Q: An arginine on a strand of the target meets a glutamate from each chain of the starting antibody Fv. The target is the GpW protein of Desulfoluna spongiiphila.

Its sequence is: MAYTQDDLSAVQTAIISLATGKRVVRVMLSSGKTIEYDTAGLKDLKTLRSEIQAELNAAAGKRRFFRTVTSKGL

The starting design is: VH: EVQLVESGGGLVQPGGSLRLSCEASEITISDNYMNWVRQAPGKGLEWVSIITTRGVTDYADSVKGRFTISRDNSKNTMYLQMNSLRAEDTAVYYCARERGRIGLDFWGQGTLVTVSS VL: QSVLTQPPSVSAAPGQKVTISCSGSSSNVFINGVSWYQQLPGTAPKLLIYDNNKRPSGIPDRFSGSKSGTSATLGITGLQTGDEADYYCGTPDEGSIGEVFGGGTKLTVL

In silico complex, binder last:
């Protein structure tokens, strides 16, 4: 499922809200999916942020093309 | 067609209690984010409370600790238990369905709560 | 909770255009989209615009919405006397469960 920049911003805002005292937050993804998180789920929410960031970087061409490692005939 | 019907409003003295009901048809309460929104006479809309599909609840600061949202899935009905009522709780109370980024797409007609001596 | 600011009233003649603004203070205030509600006298609110600029079925295209940064705008063209109502912006609170409404704008058609 493709993520958007708005999804990243929503997740970042939710992380900040939990860190600043909200008991529960919800993340409303552009896909239509809505997920609730409490403080116990903060690690899962940070994991989601990392997944979204990686996908956005790949879509924007920011991810470096990894060089293929070749054997040199040993 | 989707209908939401509020009931249980009336006149109550300060410090009293009242339970509002919202009965739904054509949608299942437990499959939707359901909200209470109130409107004091001549004033704007004020969000009051939410119950999510997973049963997570939250409240506006002005009612937290006094109001409790709940639902009975066998009756397809949402409730708002209002305790320690104050004059400033006087309002028409609406139930409303929320859909993701669409917002509150179905509203009931409201039920009037008057808190007065 | 976030505060959404609307002008208390606007007016215009039949056939004219009016805009109603809605502003928030946070840079992410509208991250989950803005909605607009019409409340005709003595009735429940009705969803008019969702997700910034989309119309539910049955809403004529003379109602339009836009968002830029922390500001949202409802536009109404071809004003009719039946458009005389209170208009509210609303948005899911950024990063929490709650909802936020603007204070409302009374539209008078003169």
């Amino acid at each position: 499922m493709a993520y958007t920049q708005d999804d990243l911003s929503a997740v970042q805002t939710a992380i900040i809200s939990l860190a600043t005292g909200k008991r529960v937050v919800r993340v409303m993804l552009s896909s239509g999916k809505t997920i609730e998180y409490d403080t116990a789920g903060l690690k899962d929410l940070k994991t989601l942020r990392s997944e979204i960031q990686a996908e956005l970087n790949a879509a924007a061409g920011k991810r470096r093309f990894f060089r293929t490692v070749t054997s040199k005939g040993l | 067609e989707v209908q939401l019907v509020e009931s249980g409003g009336g006149l109550v003295q300060p410090g009293g209690s009242l339970r509002l009901s919202c009965e739904a048809s054509e949608i299942t309460i437990s499959d939707n984010y359901m909200n209470w929104v109130r409107q004091a006479p001549g004033k704007g809309l004020e969000w009051v409370s939410i119950i999510t599909t997973r049963g997570v609840t939250d409240y506006a600061d002005s009612v937290k600790g006094r109001f409790t949202i709940s639902r009975d899935n066998s009756k397809n009905t949402m409730y708002l238990q209002m305790n320690s009522l104050r004059a400033e709780d006087t309002a028409v109370y609406y139930c409303a369905r929320e859909r993701g980024r669409i917002g509150l797409d179905f509203w009931g007609q409201g039920t009037l709560v008057t808190v007065s001596s | 909770q976030s505060v959404l600011t609307q002008p208390p009233s606007v007016s215009a003649a039949p056939g004219q255009k009016v805009t109603i603004s809605c502003s928030g203070s946070s840079s992410n205030v509208f991250i989950n989209g803005v909605s607009w509600y019409q409340q005709l006298p003595g009735t429940a609110p009705k969803l008019l615009i969702y997700d910034n600029n989309k119309r539910p079925s049955g809403i004529p295209d003379r109602f339009s919405g836009s968002k830029s940064g922390t500001s949202a705008t409802l536009g109404i063209t071809g004003l009719q006397t039946g458009d005389e109502a209170d208009y509210y912006c609303g948005t899911p609170d950024e990063g929490s469960i709650g909802e936020v409404f603007g204070g409302g704008t009374k539209l008078t058609v003169l």

How do the two fit together?

A: The structures are all models, so every effect on binding drawn from them is a prediction, not a measurement. Residues are numbered sequentially along each chain, with no antibody scheme. That arginine is target R26, which forms salt bridges with VH E98 and VL E99. VH also reaches the target's strand residues V24, T34 and E36 and its loop residue R23. VL covers target V24, V25 and M28, along with a helix face running from D6 to S17.

Q: The first round combines VH Y33→K, VL G95→R and VL G98→E. What happens?

A: The variant is a poorer predicted binder than the start. VH Y33, in CDR-H1, originally lies against target T34 and hydrogen-bonds to E36. In CDR-L3, the backbone of VL G95 bonds to target S17, while VL G98 grazes R26. Long, charged side chains may fit badly where glycines sit, but the variant has no reliable placement to confirm that.

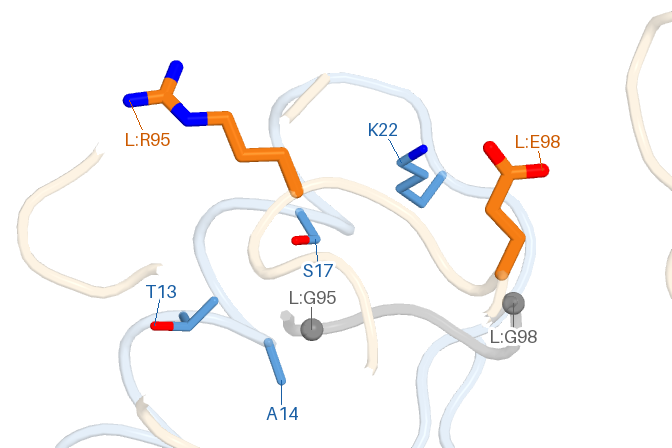
VL G95→R and G98→E are overlaid on the earlier pose near target T13, A14, S17 and K22, with old side chains gray, new ones orange and target residues blue. Throughout, dashed lines are the polar contacts of just the one model drawn; the text follows the consensus of the predictions, so the two can differ.

Q: What about VH V56→L with VL G95→N and I97→H?

A: This too is a poorer predicted binder, so the starting design stays. There, VH V56 in CDR-H2 touches target V24, and VL I97 in CDR-L3 covers V24 and V25 while its backbone bonds to R26. The new contacts are uncertain. Histidine may suit those valines less well, or VL 95 may need glycine's flexibility.

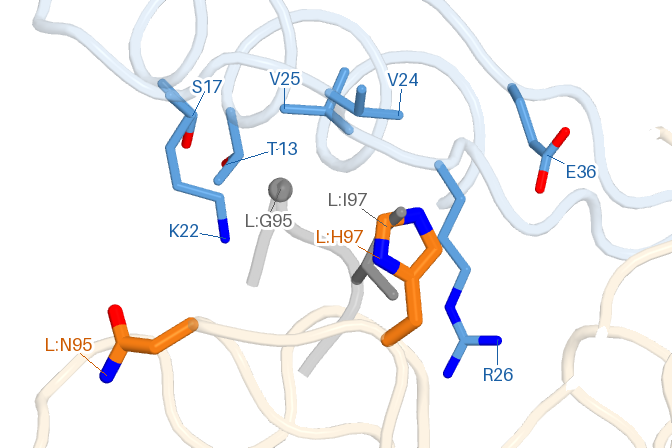
VL I97→H and G95→N appear with target residues including S17, V24, V25 and R26.

Q: And VH T52→K and T57→D with VL I31→K?

A: Again the result is a poorer predicted binder than the start. In CDR-H2, VH T52 hydrogen-bonds to target E36 and the backbone of VH T57 to R23. VL I31, in CDR-L1, rests against target D6 and A10. Lysines near acidic residues look attractive, but the model finds no convincing arrangement, perhaps because fit matters more here than charge.

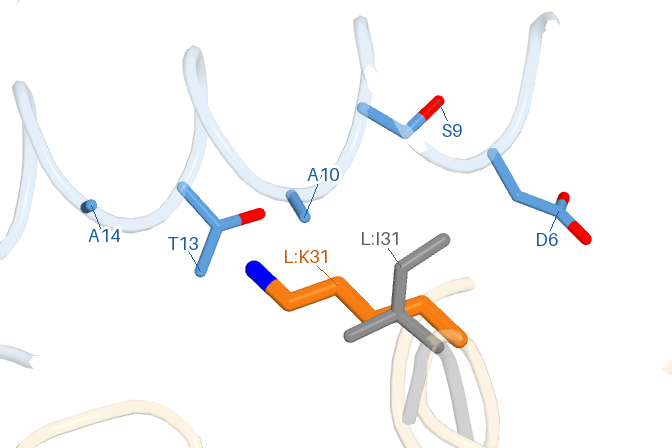
VL I31→K is overlaid on the earlier pose beside target D6, S9, A10, T13 and A14.

Q: How does the round with VL N32→F, P92→A and E94→P turn out?

A: It gives a far better predicted binder, which becomes the best design so far. In CDR-L1, VL N32 touches only target M28, whereas phenylalanine spans A10, V27 and M28, a nonpolar patch between helix and strand. In CDR-L3, VL A92 keeps the proline's contact with target M28, and VL P94 only brushes T13, which the glutamate leans on.

Elsewhere, VL S96 gains a backbone-to-backbone hydrogen bond with target R26, and VH R101 now lies against target M28 and bonds to its backbone. Covering the nonpolar patch is a plausible cause, though no single substitution can take the credit.

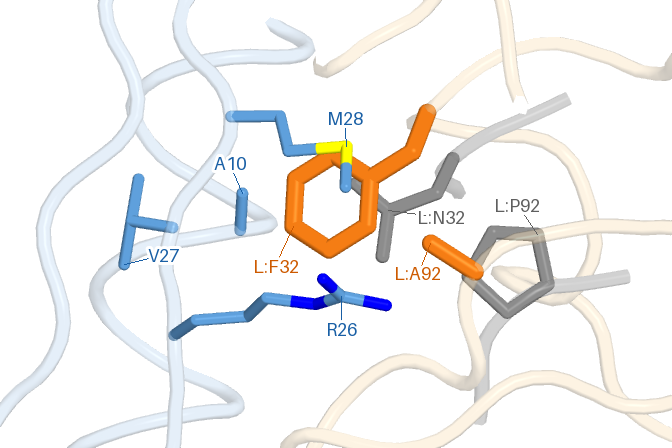
VL N32→F and P92→A are shown with target A10, R26, V27 and M28.

Q: On that design, what do VH E98→D, VH R101→W and VL I97→D do?

A: They make it a far poorer predicted binder. Beforehand, in CDR-H3, VH E98 pairs with target R26 and VH R101 bonds to the backbone of M28 and L29, while VL I97 sits against target V24 and R26. No dependable pose emerges afterward. Aspartate may be too short for the salt bridge, tryptophan may lose arginine's hydrogen bonds, and a charge may be unwelcome beside valine.

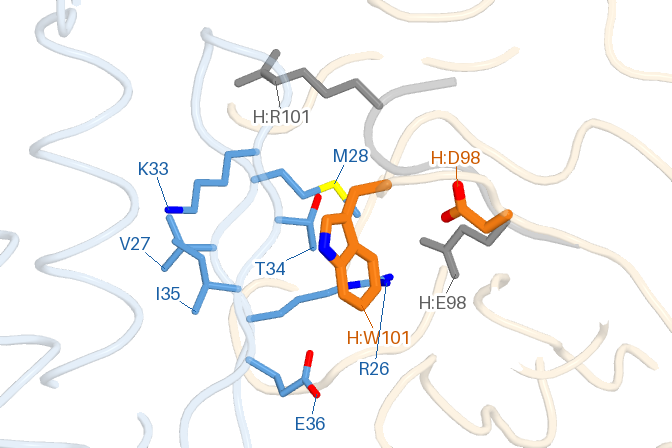
VH R101→W and E98→D are overlaid on the earlier pose near target R26, M28, T34 and E36.

Q: Suppose the substitutions are VH Y33→N, V56→N and E98→W?

A: A far poorer predicted binder results. In the best design so far, VH Y33 contacts target T34 and E36, VH V56 contacts V24 and E36, and VH E98 pairs with R26. Tryptophan cannot form that salt bridge, and asparagine lacks tyrosine's reach. Either could matter, but the variant's geometry is unresolved.

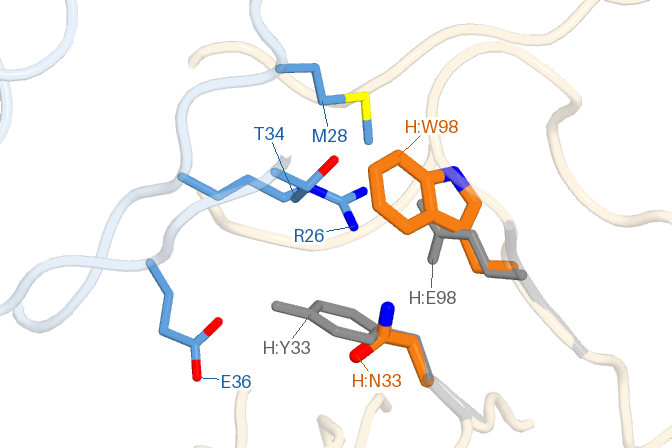
VH Y33→N and E98→W are set on the earlier pose with target R26, M28, T34 and E36.

Q: What if the round has only VH Y33→N and E98→D?

A: That is also a far poorer predicted binder, with no trustworthy pose. The charge is preserved, but both side chains are shorter. This suggests that reaching target E36, R26 or both depends on length.

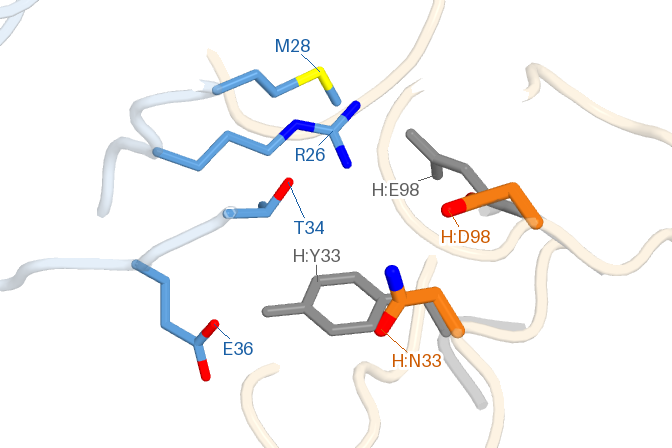
VH Y33→N and E98→D are superimposed on the earlier pose beside target R26, M28, T34 and E36.

Q: How do VH R101→V and VL I31→V fare?

A: Together they yield a far poorer predicted binder. Valine's side chain cannot replace the arginine's hydrogen bonds to the target backbone at M28 and L29, and it offers D6 and A10 less surface than isoleucine. The arginine seems the larger loss, but the new contacts are unclear and neither change is isolated.

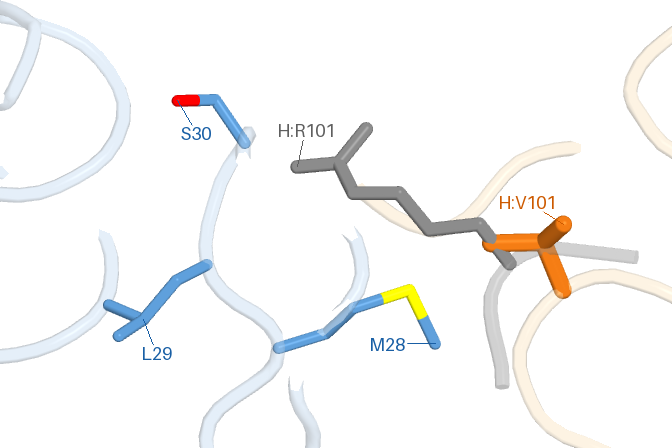
VH R101→V is shown with target M28, L29 and S30.

Q: What does VL E99→N do alone?

A: The design becomes a better predicted binder, and the substitution is carried forward. This CDR-L3 position trades a salt bridge with target R26 for a neutral hydrogen bond. Since VH E98 already pairs with that arginine, a second acid may add more repulsion and desolvation cost than it repays.

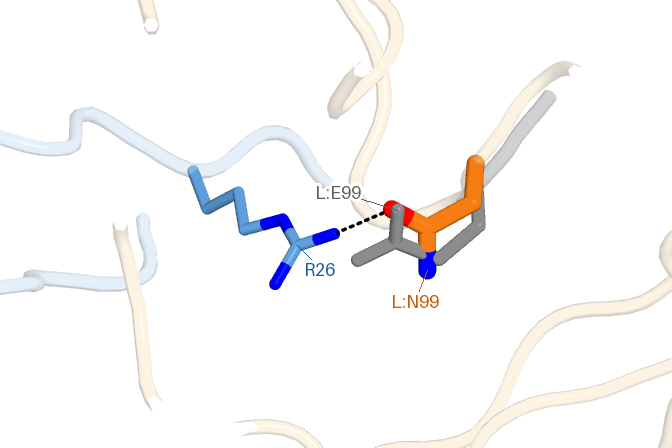
VL E99→N is shown beside target R26.

Q: And VL F32→M?

A: It is about as good a predicted binder as the best design so far, so phenylalanine stays. Methionine covers the same target residues, A10, V27 and M28, and VH R101 picks up a contact with target S30. The patch appears to accept a large nonpolar side chain with or without a ring.

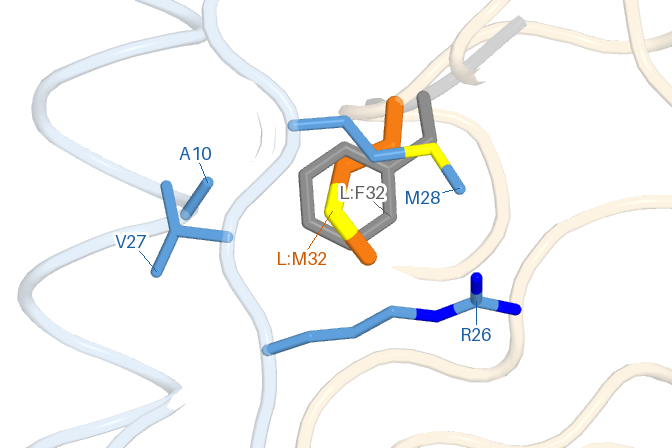
VL F32→M appears with target A10, R26, V27 and M28.

Q: What comes of VH G100→Y with VL F32→I?

A: The pair makes a far poorer predicted binder that cannot be placed with confidence. VH G100, in CDR-H3, only skims target M28 and T34, and there may be no room for tyrosine. Branched isoleucine might also cover target A10, V27 and M28 less well than phenylalanine.

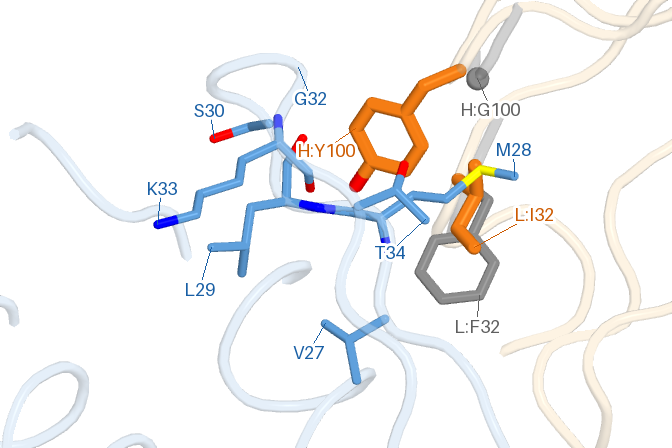
VL F32→I and VH G100→Y are overlaid on the earlier pose near target residues including V27, M28 and T34.

Q: What about VH G100→E by itself?

A: That alone gives a far poorer predicted binder, again without a settled pose. Glycine's faint contacts with target M28 and T34 do not explain so large an effect. Tight space, or a loop shape that needs glycine, would fit both this round and the one with tyrosine.

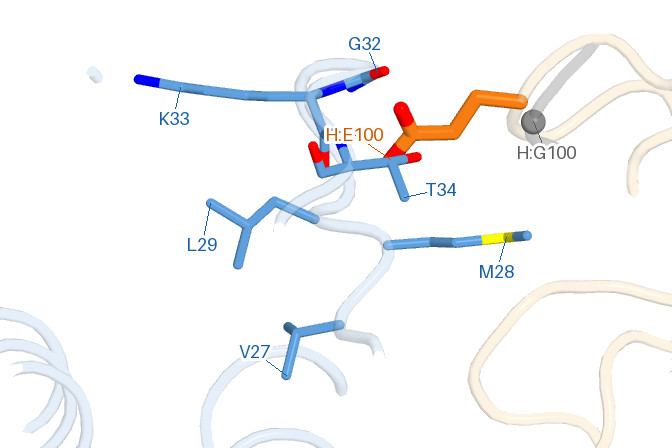
VH G100→E is set on the earlier pose near target residues including M28, G32, K33 and T34.

Q: How does the design respond to VH V56→S and T57→W?

A: It is a better predicted binder, and both substitutions are kept. At VH 56, valine's contacts with target V24 and E36 give way to a serine hydrogen bond to E36. VH W57 retains the backbone bond to target R23 and now also rests against that residue.

The neighbors shift too. VH D58 moves its salt bridge from target R23 to K22, VH Y33 leans on target R26 instead of T34, and VH R54 meets target E36. The gain could come from either substitution or from this rearrangement.

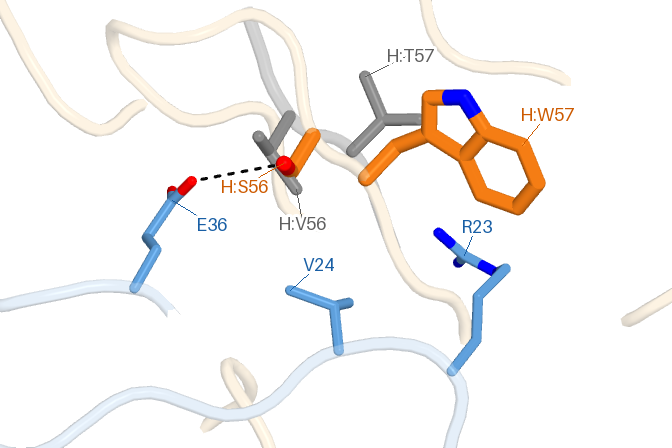
VH V56→S and T57→W are shown with target R23, V24 and E36.

Q: What follows from VH D58→N and E98→Y?

A: The variant is a far poorer predicted binder, and its pose is uncertain. It removes the charges that pair with target K22 and R26. Every round that replaces VH E98 fares much worse, which points to that salt bridge, although other substitutions always accompany it.

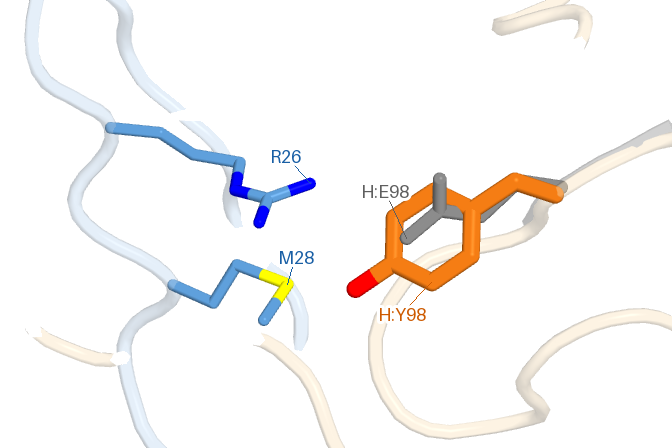
VH E98→Y appears beside target R26 and M28.

Q: And VH Y33→W with R101→E?

A: Compared with the best design so far, this is a far poorer predicted binder. VH W33 touches target R26 and T34 but lacks tyrosine's hydrogen bond to E36. VH E101 hardly reaches target M28 and loses the bonds to the M28 and L29 backbone, while VL A92 also slips off M28. The missing hydrogen bonds are a likely cause.

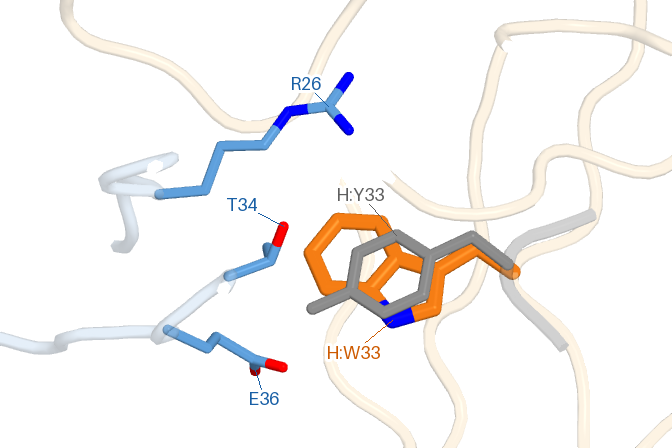
VH Y33→W is shown with target R26, T34 and E36.

Q: Which design comes out best overall?

A: The one carrying VH V56→S and T57→W with VL N32→F, P92→A, E94→P and E99→N. It is a far better predicted binder than the start, and its interface is modeled with confidence.

Its sequence is: VH: EVQLVESGGGLVQPGGSLRLSCEASEITISDNYMNWVRQAPGKGLEWVSIITTRGSWDYADSVKGRFTISRDNSKNTMYLQMNSLRAEDTAVYYCARERGRIGLDFWGQGTLVTVSS VL: QSVLTQPPSVSAAPGQKVTISCSGSSSNVFIFGVSWYQQLPGTAPKLLIYDNNKRPSGIPDRFSGSKSGTSATLGITGLQTGDEADYYCGTADPGSIGNVFGGGTKLTVL

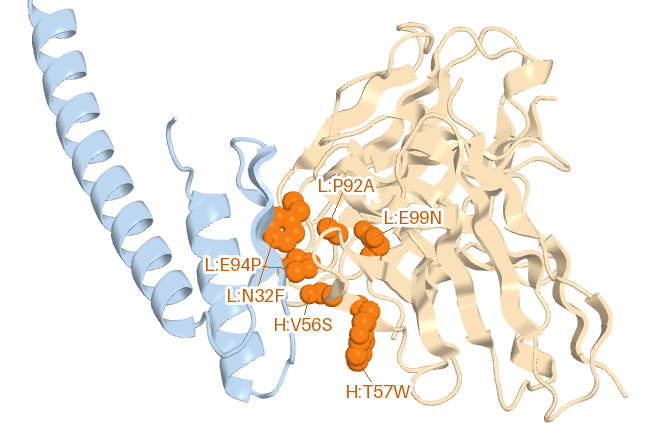
The final complex shows the target in pale blue and the binder in pale orange, with side chains that differ from the start as orange spheres.

Q: So what does this target want from a binder?

A: The predictions favor a large nonpolar side chain at VL 32, phenylalanine or methionine, over target A10, V27 and M28. Around target R26 they favor glutamate at VH 98, neutral asparagine at VL 99, and backbone hydrogen bonds from CDR-L3, with nonpolar VL I97 covering the adjacent valines. Target E36 is best met by hydroxyl groups, from VH Y33, T52 and S56. VH R101 supplies hydrogen bonds to the target backbone at M28 and L29, while VH W57 and D58 engage the target loop at R23 and K22.

The clearest thing to avoid is replacing VH G100 with a large side chain. With less certainty, because the substitutions come in groups, the predictions also disfavor replacing VH Y33, E98 or R101, putting polar residues at VL 97, or giving up the glycines at VL 95 and 98.